Designing a nanobody against a bacterial NifU family protein

The target was a bacterial NifU family protein, possibly a single domain of it. The site in question combined helices bearing both hydrophobic and charged side chains with neighbouring loops, one of them containing two cysteines.

Target sequence: MAETVTSNGPAAGAGTPATEVGTPATGAGTRERVEAVLEMIRPYVQADGGDIELVDIVEDIVQIRLAGACVGCMYSMMTLQAGIERMLKEQVPEIKAVEAIPF

Starting nanobody (VHH): QVKLQESGGGLVQPGESLTLSCAVSVRFKLSFVLGWYRQAPGKQREMVASIDFFGSTDYLDSVKGRFTVSRDNTKNTVKLQMNSLKPEDTAIYYCNAEDKSSGYSADYWGQGTQVTVSS

Computed backbone of the complex, before any changes:
Amino acid sequence: MAETVTSNGPAAGAGTPATEVGTPATGAGTRERVEAVLEMIRPYVQADGGDIELVDIVEDIVQIRLAGACVGCMYSMMTLQAGIERMLKEQVPEIKAVEAIPF
Amino acid sequence: QVKLQESGGGLVQPGESLTLSCAVSVRFKLSFVLGWYRQAPGKQREMVASIDFFGSTDYLDSVKGRFTVSRDNTKNTVKLQMNSLKPEDTAIYYCNAEDKSSGYSADYWGQGTQVTVSS
Repeated sequence: MAETVTSNGPAAGAGTPATEVGTPATGAGTRERVEAVLEMIRPYVQADGGDIELVDIVEDIVQIRLAGACVGCMYSMMTLQAGIERMLKEQVPEIKAVEAIPF
Repeated sequence: QVKLQESGGGLVQPGESLTLSCAVSVRFKLSFVLGWYRQAPGKQREMVASIDFFGSTDYLDSVKGRFTVSRDNTKNTVKLQMNSLKPEDTAIYYCNAEDKSSGYSADYWGQGTQVTVSS
């Protein structure tokens, strides 16, 4: 009998973000902690022909700019933005949302 | 050329745990979905667990709560922690990398590692 796949919410895969420097030191400011998370992701985005720029943080909304014609071809800008938002909220809990600013 | 090498299989008793590991020969891309499949004798290969770059996971219902998939993007490894093993988990376990960045999905497979849970 084939069993169906049941998706849980993201398992906090300790091996994925937790083995990298993705958690800034206690006491670091919000911007510093957001930048640390983005720096962890940026090399992977750059390897796929894109880039991430932190534009500003306004009332706990992180404004980013996503560059590149097609990051990985299988990731729309909205999919990449949603993944970044989820990761930021987990690592920097005070963040309310991520907005993509047009280039 | 993407190569995947599994390790960590073996013979265990019911209720015991094993950790499977898979080393991938290239740096993980954002577009990689990594996973574990298994095939028992006389059965179709079935997906056991998958994980994307951002840590989103899917699991086969019968292993949910007992198995945990994880990936280490700096070491280019994916692991499957298998707890509370049952005889029905006996199978060859395959590591898989699906690259969704091409115009079609490209799948890469390991050679498999045997997991046997004695009855």

Residues are numbered sequentially along each chain, not by an antibody scheme. All structures and effects on binding described here were computed, and none was tested by experiment. Each variant was built on and compared with the baseline, the best design up to that point.

Variant 1. F53M and Y59F in the nanobody's CDR2 were combined with S101Q in CDR3. The starting design had no reliable placement on the target, so the original residues had no assignable contacts. Predicted binding was reduced. The variant could not be placed reliably either, leaving no structural explanation.

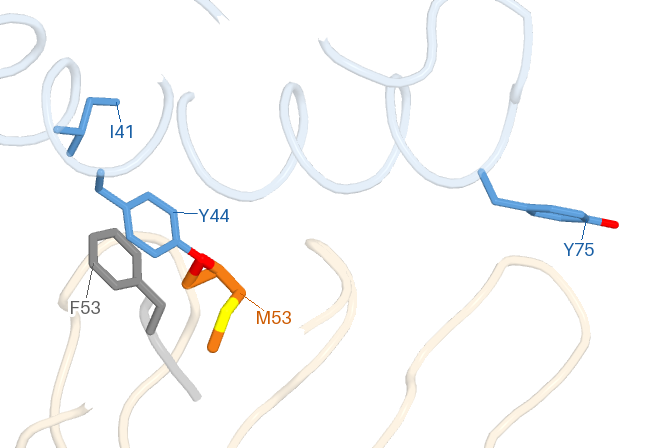
F53M near target I41, Y44 and Y75, with the old side chain in gray, the new one in orange and target residues in blue. Throughout, dashed lines are the polar contacts of just the one model drawn; some don't hold up in repeat predictions, and the text doesn't count them.

Variant 2. F28Y and L30R made CDR1 more polar, while Y59F removed a hydroxyl from CDR2, all at positions without known partners. This variant scored below the baseline. Its position on the target remained uncertain, so the loss could not be traced to a contact.

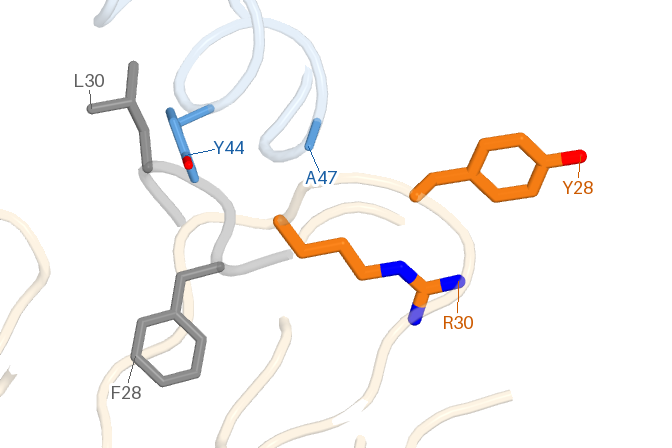
L30R and F28Y in superimposed models, with target Y44 and A47.

Variant 3. F28I, K29R and L30P rewrote three consecutive CDR1 residues, alongside K100R in CDR3. What the old side chains touched was again unknown. The set was predicted to impair binding. Proline restricts a loop's backbone, but without a dependable complex its part could not be judged.

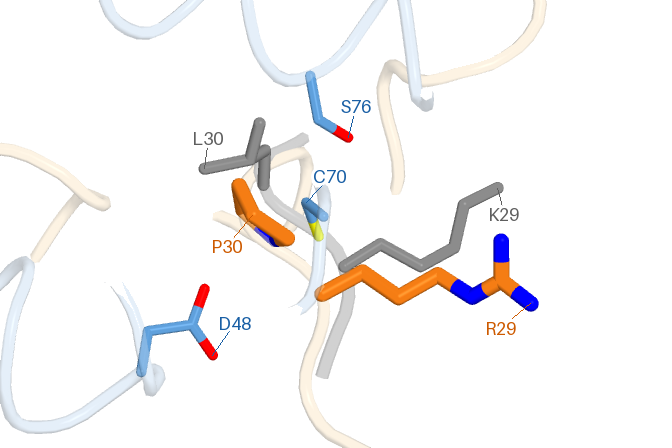
L30P and K29R in superimposed models, with target D48, C70 and S76.

Variant 4. F28V, S31D, F53L and K100F spread changes over all three CDRs of the still unplaced starting design. Together they were expected to reduce affinity. No convincing binding mode emerged to show why.

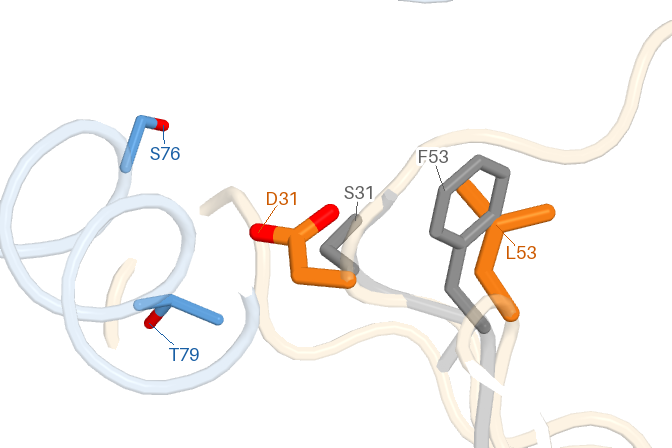
S31D and F53L in overlaid models, beside target S76 and T79.

Variant 5. F54V, G55M and S56I put a run of nonaromatic hydrophobic residues in CDR2, and K100I removed a charge from CDR3. None of the replaced residues had a defined partner. Predicted binding was reduced, the placement stayed unresolved, and the starting sequence remained the baseline.

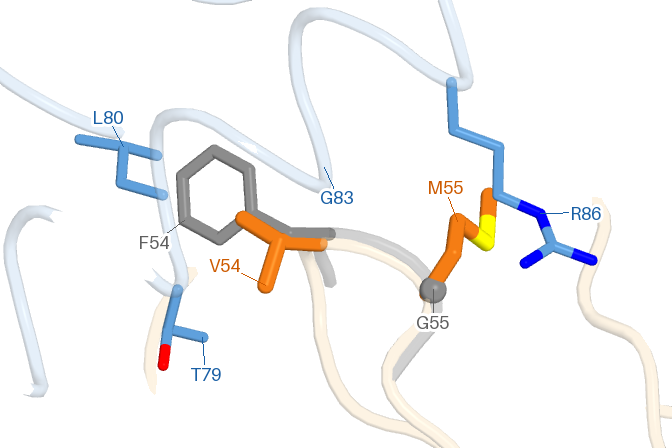
F54V and G55M in overlaid models, with target T79, L80, G83 and R86.

Variant 6. F28V and F32W in CDR1 were joined by S102R in CDR3, again with no earlier contacts to compare. The modelled interface improved, and all three substitutions were carried forward. The nanobody now had a credible position, with its R102 forming a backbone-to-backbone hydrogen bond to target C73. Its V28 only grazed target Y44, and W32 had no consistent partner. Among unchanged nanobody residues, L30 rested on target Y44 and V45, and F54 on target L80, G83, I84 and M87. The new side chains made little direct contact, so they may have helped by altering loop shape, although none could be credited individually.

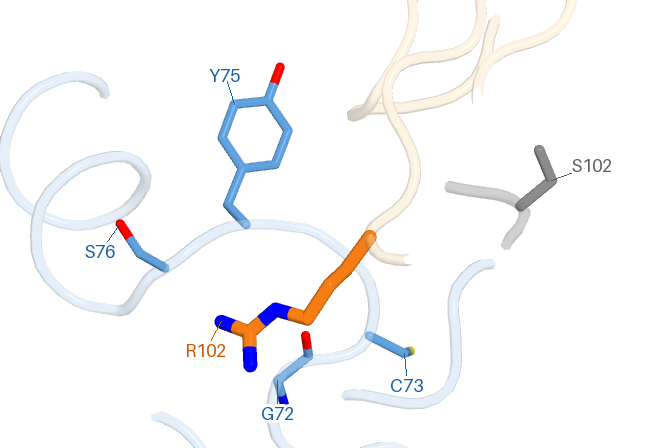
S102R in superimposed models, with target G72, C73, Y75 and S76.

Variant 7. The substitutions were L30F, F54L and S56I. Besides their hydrophobic packing, nanobody L30 and F54 had made backbone hydrogen bonds to target Y75 and R86, respectively, while S56 had brushed target R86. The variant scored far below the baseline and could no longer be placed with confidence. Leucine may have covered the target's helical patch less well than a phenyl ring, or phenylalanine may have been too bulky at position 30.

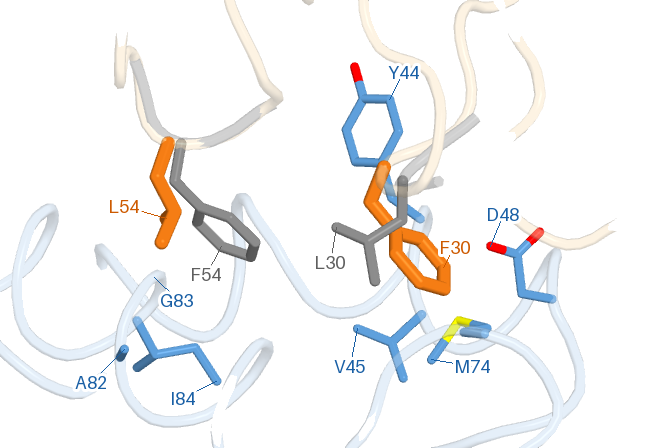
F54L and L30F in overlaid models, with target residues including Y44, V45, G83 and I84.

Variant 8. G55H, S101R and G103Y enlarged three small residues. Nanobody G55 had made a backbone hydrogen bond to target R86, S101 had lightly touched target C73 and M74, and G103 had lacked a stable contact. Predicted binding was greatly improved, making this the new baseline. H55 hydrogen-bonded to target E20 and E90 and packed against M87 and E90. R101 formed a salt bridge with target D48, and both R101 and Y103 lay against target G72. Nanobody F53 and F54 also reached target I41, and framework D72 met target E20, although F54 lost its backbone bond to target R86. Histidine plausibly suited its position because its ring can donate hydrogen bonds to carboxylates while offering a flat face to methionine. The CDR3 substitutions may have contributed as well.

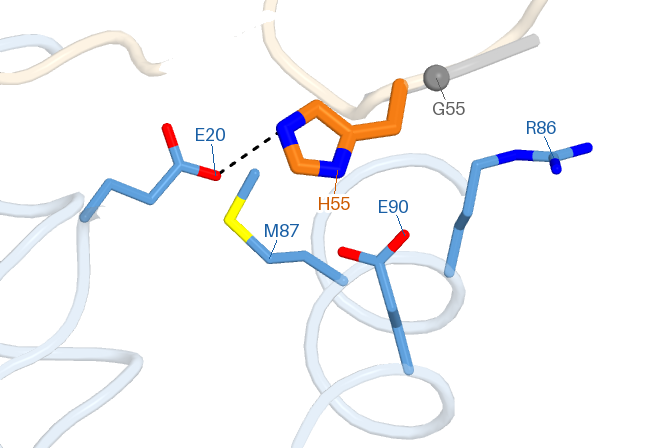
G55H with target E20, R86, M87 and E90.

Variant 9. S56G came with E98R and Y104D in CDR3. Nanobody S56 had packed against target R86, whereas E98 and Y104 had no lasting contacts. Predicted binding was essentially unchanged, and the baseline was kept. G56 only skimmed target R86, and neither new charge found a partner on the target. Nanobody K100 moved from target M74 to Y75, and R102 lost a backbone hydrogen bond, which in the baseline went to target G72. The three replaced side chains seemed dispensable, though opposing effects could have cancelled.

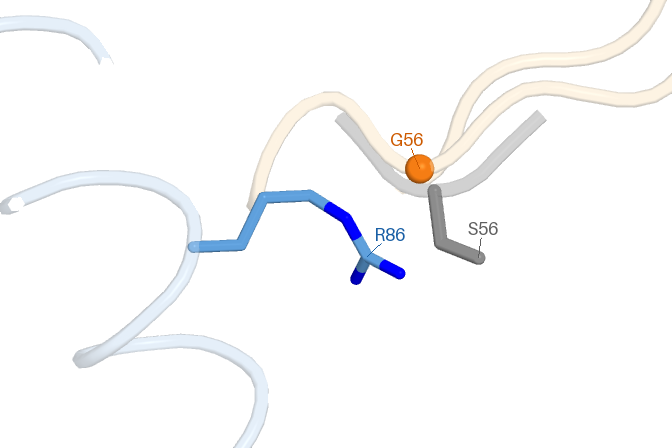
S56G beside target R86.

Variant 10. S56G and Y104D were tried again, now with R27A and T57A. Nanobody R27 had leaned on target Y44 and S56 on target R86, while T57 and Y104 had no regular partners. This combination scored above the baseline and replaced it. A27, A57 and D104 made no persistent contacts, G56 hardly reached target R86, and the salt bridge from nanobody R101 to target D48 disappeared. The contacts therefore did not explain the gain. Comparison with variant 9 pointed to R27A, T57A or the retention of E98, without distinguishing among them.

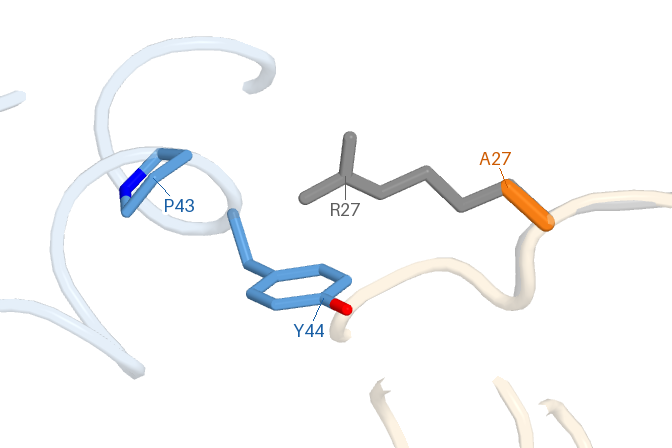
R27A with target P43 and Y44.

Variant 11. H55G was combined with G56A and K100R. Nanobody H55 had linked target E20 and E90 while touching M87, G56 had grazed target R86, and K100 had lain against target M74. The modelled interface deteriorated sharply. G55 and F54 regained backbone hydrogen bonds to target R86, which A56 scarcely touched. R100 kept the packing on target M74 and added a backbone bond to it. However, nanobody F53 left target I41, and D72 left target E20. The added backbone bonds apparently could not make up for losing the histidine's interactions and the nearby packing.

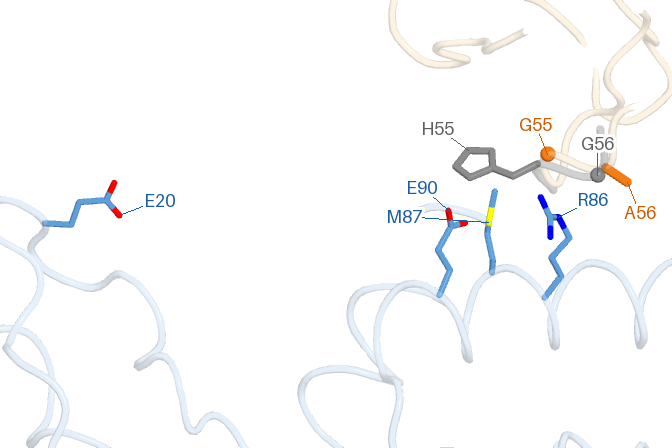
H55G and G56A with target E20, R86, M87 and E90.

Variant 12. Here H55G was accompanied by W32T and R101S. Nanobody H55 had engaged target E20, M87 and E90, W32 had no stable partner, and R101 had only brushed target G72. The set was expected to reduce affinity substantially. The nanobody shifted, leaving G55 in marginal contact with target R86, S101 just reaching target G72 and M74, and T32 unengaged. Nanobody F53 gained packing on target M87, but framework D72 lost its packing on target E20, and N73 its hydrogen bonds to that residue. This suggested that H55 had also helped hold the framework against the target.

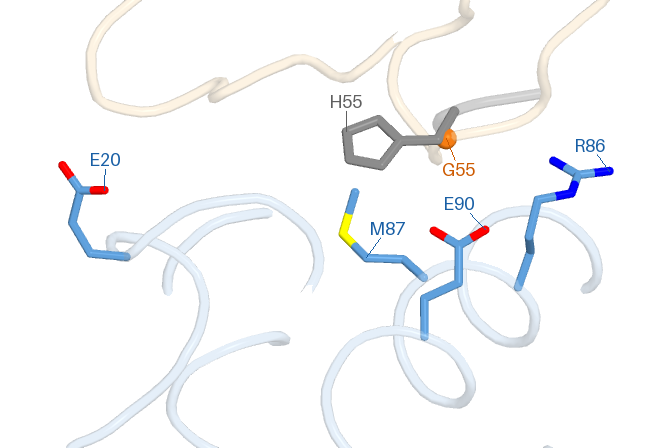
H55G among target E20, R86, M87 and E90.

Variant 13. H55G, K100R and R101S changed the histidine between the two target glutamates, the lysine on target M74 and the arginine near target G72. Predicted binding was strongly reduced. In a shifted complex, R100 still rested on target M74, while G55 and S101 made only glancing contacts. Nanobody D52 gained a salt bridge to target R86, but F53 and D72 parted from target I41 and E20, respectively. One new charge pair seemed a poor exchange for the arrangement around H55.

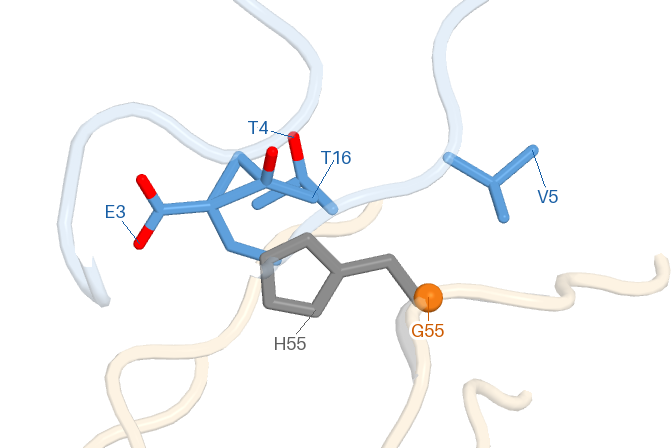
H55G in superimposed models, with target E3, T4, V5 and T16.

Variant 14. H55G was made together with K100P, R101S and R102G, which removed three positive charges from CDR3. Beyond the contacts of H55, K100 and R101 just described, nanobody R102 had packed on target G72 and bonded to its backbone. The variant scored far below the baseline. The nanobody moved, none of the three new CDR3 residues held a contact, and L30 lost its packing on target Y75. G55 merely skimmed target R86, which again paired with nanobody D52. Losing the histidine and the hold on the cysteine-bearing loop probably both mattered.

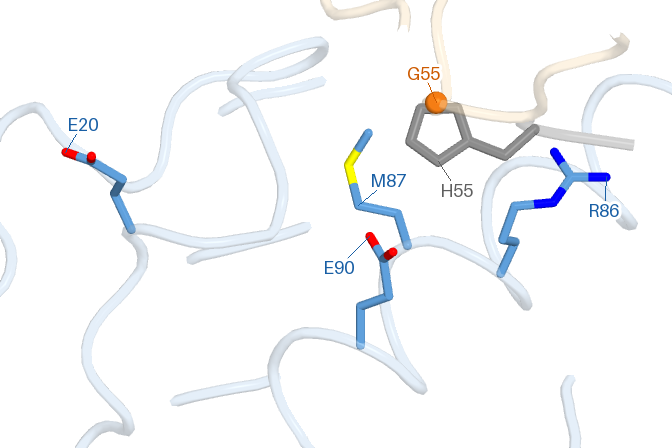
H55G shown against target E20, R86, M87 and E90.

Variant 15. V28A accompanied K100L, R101K and R102Y. Nanobody V28 had grazed target Y44, K100 had packed on target M74, and R101 and R102 had met target G72, the latter through a backbone bond. These substitutions were predicted to impair binding. Yet A28 still brushed target Y44, L100 and Y102 packed on target M74, and Y102 preserved the backbone bond. K101 gained packing on target C73, and Y103 on target G72. The contacts offered no clear cause, although less positive charge facing an acidic target was one possibility.

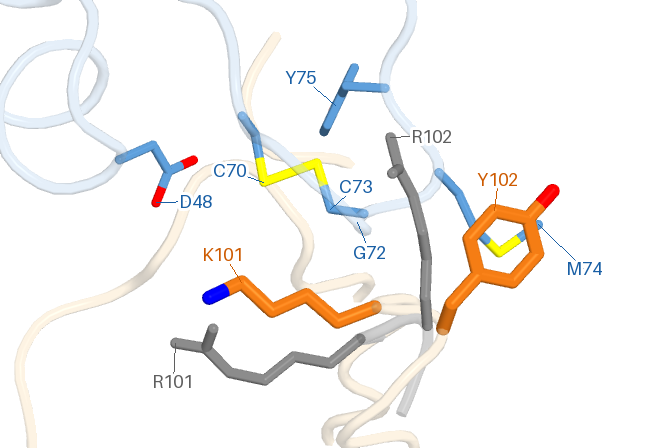
R102Y and R101K with target D48, C70, G72, C73, M74 and Y75.

Variant 16. F54V and H55K in CDR2 were combined with K100M and R101T in CDR3. Nanobody F54 had nestled among target I41, Y75, L80, G83, I84 and M87, and H55 had bonded to target E20 and E90. K100 had rested on target M74, with R101 just reaching target G72. The modelled interface deteriorated severely, and no trustworthy placement remained. Valine was probably too small to fill the phenylalanine's space, and flexible lysine may not have reproduced histidine's geometry despite its complementary charge. The four effects could not be separated.

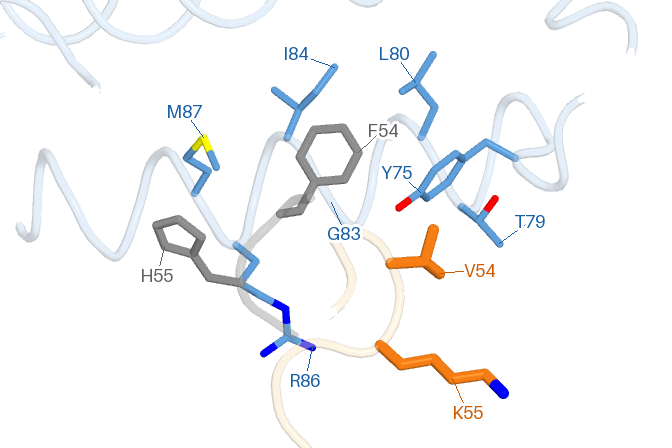
F54V and H55K in overlaid models, with target residues including Y75, L80, I84 and M87.

The best design was variant 10, which had a confidently modelled interface and far better predicted binding than the start. It carried F28V, F32W and S102R from variant 6, G55H, S101R and G103Y from variant 8, and its own R27A, S56G, T57A and Y104D.

Final sequence: QVKLQESGGGLVQPGESLTLSCAVSVAVKLSWVLGWYRQAPGKQREMVASIDFFHGADYLDSVKGRFTVSRDNTKNTVKLQMNSLKPEDTAIYYCNAEDKRRYDSADYWGQGTQVTVSS

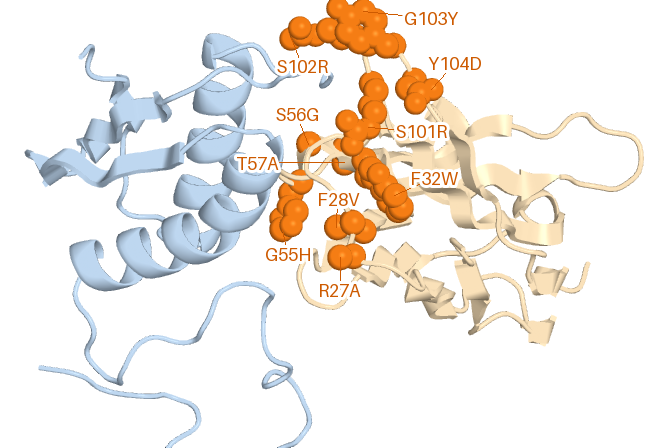
The whole final complex, with the target in pale blue, the nanobody in pale orange and side chains that differ from the start as orange spheres.

For this target, the predictions favored a hydrophobic centre on the nanobody: an aromatic F54 against the patch around target L80, I84 and M87, F53 on target I41 and Y44, and a medium-sized aliphatic L30 on target Y44, V45 and Y75. Beside it they favored histidine at position 55, hydrogen-bonding to target E20 and E90. H55 was never changed alone, but every variant that removed it suffered a large predicted loss.

Around this centre, framework N73 hydrogen-bonded to target E20 and Y44, and framework T74 packed on target E20 and M40. Nanobody S31, K100 and R102 held the target loop from G72 to M74, with basic residues preferred at positions 100 to 102 in the combinations tried. Small side chains sufficed at positions 27, 56 and 57. The predictions argued against shrinking F54, replacing L30 or H55, or stripping CDR3 of its positive side chains, and extra bonds to target R86 did not rescue variants that had lost the histidine.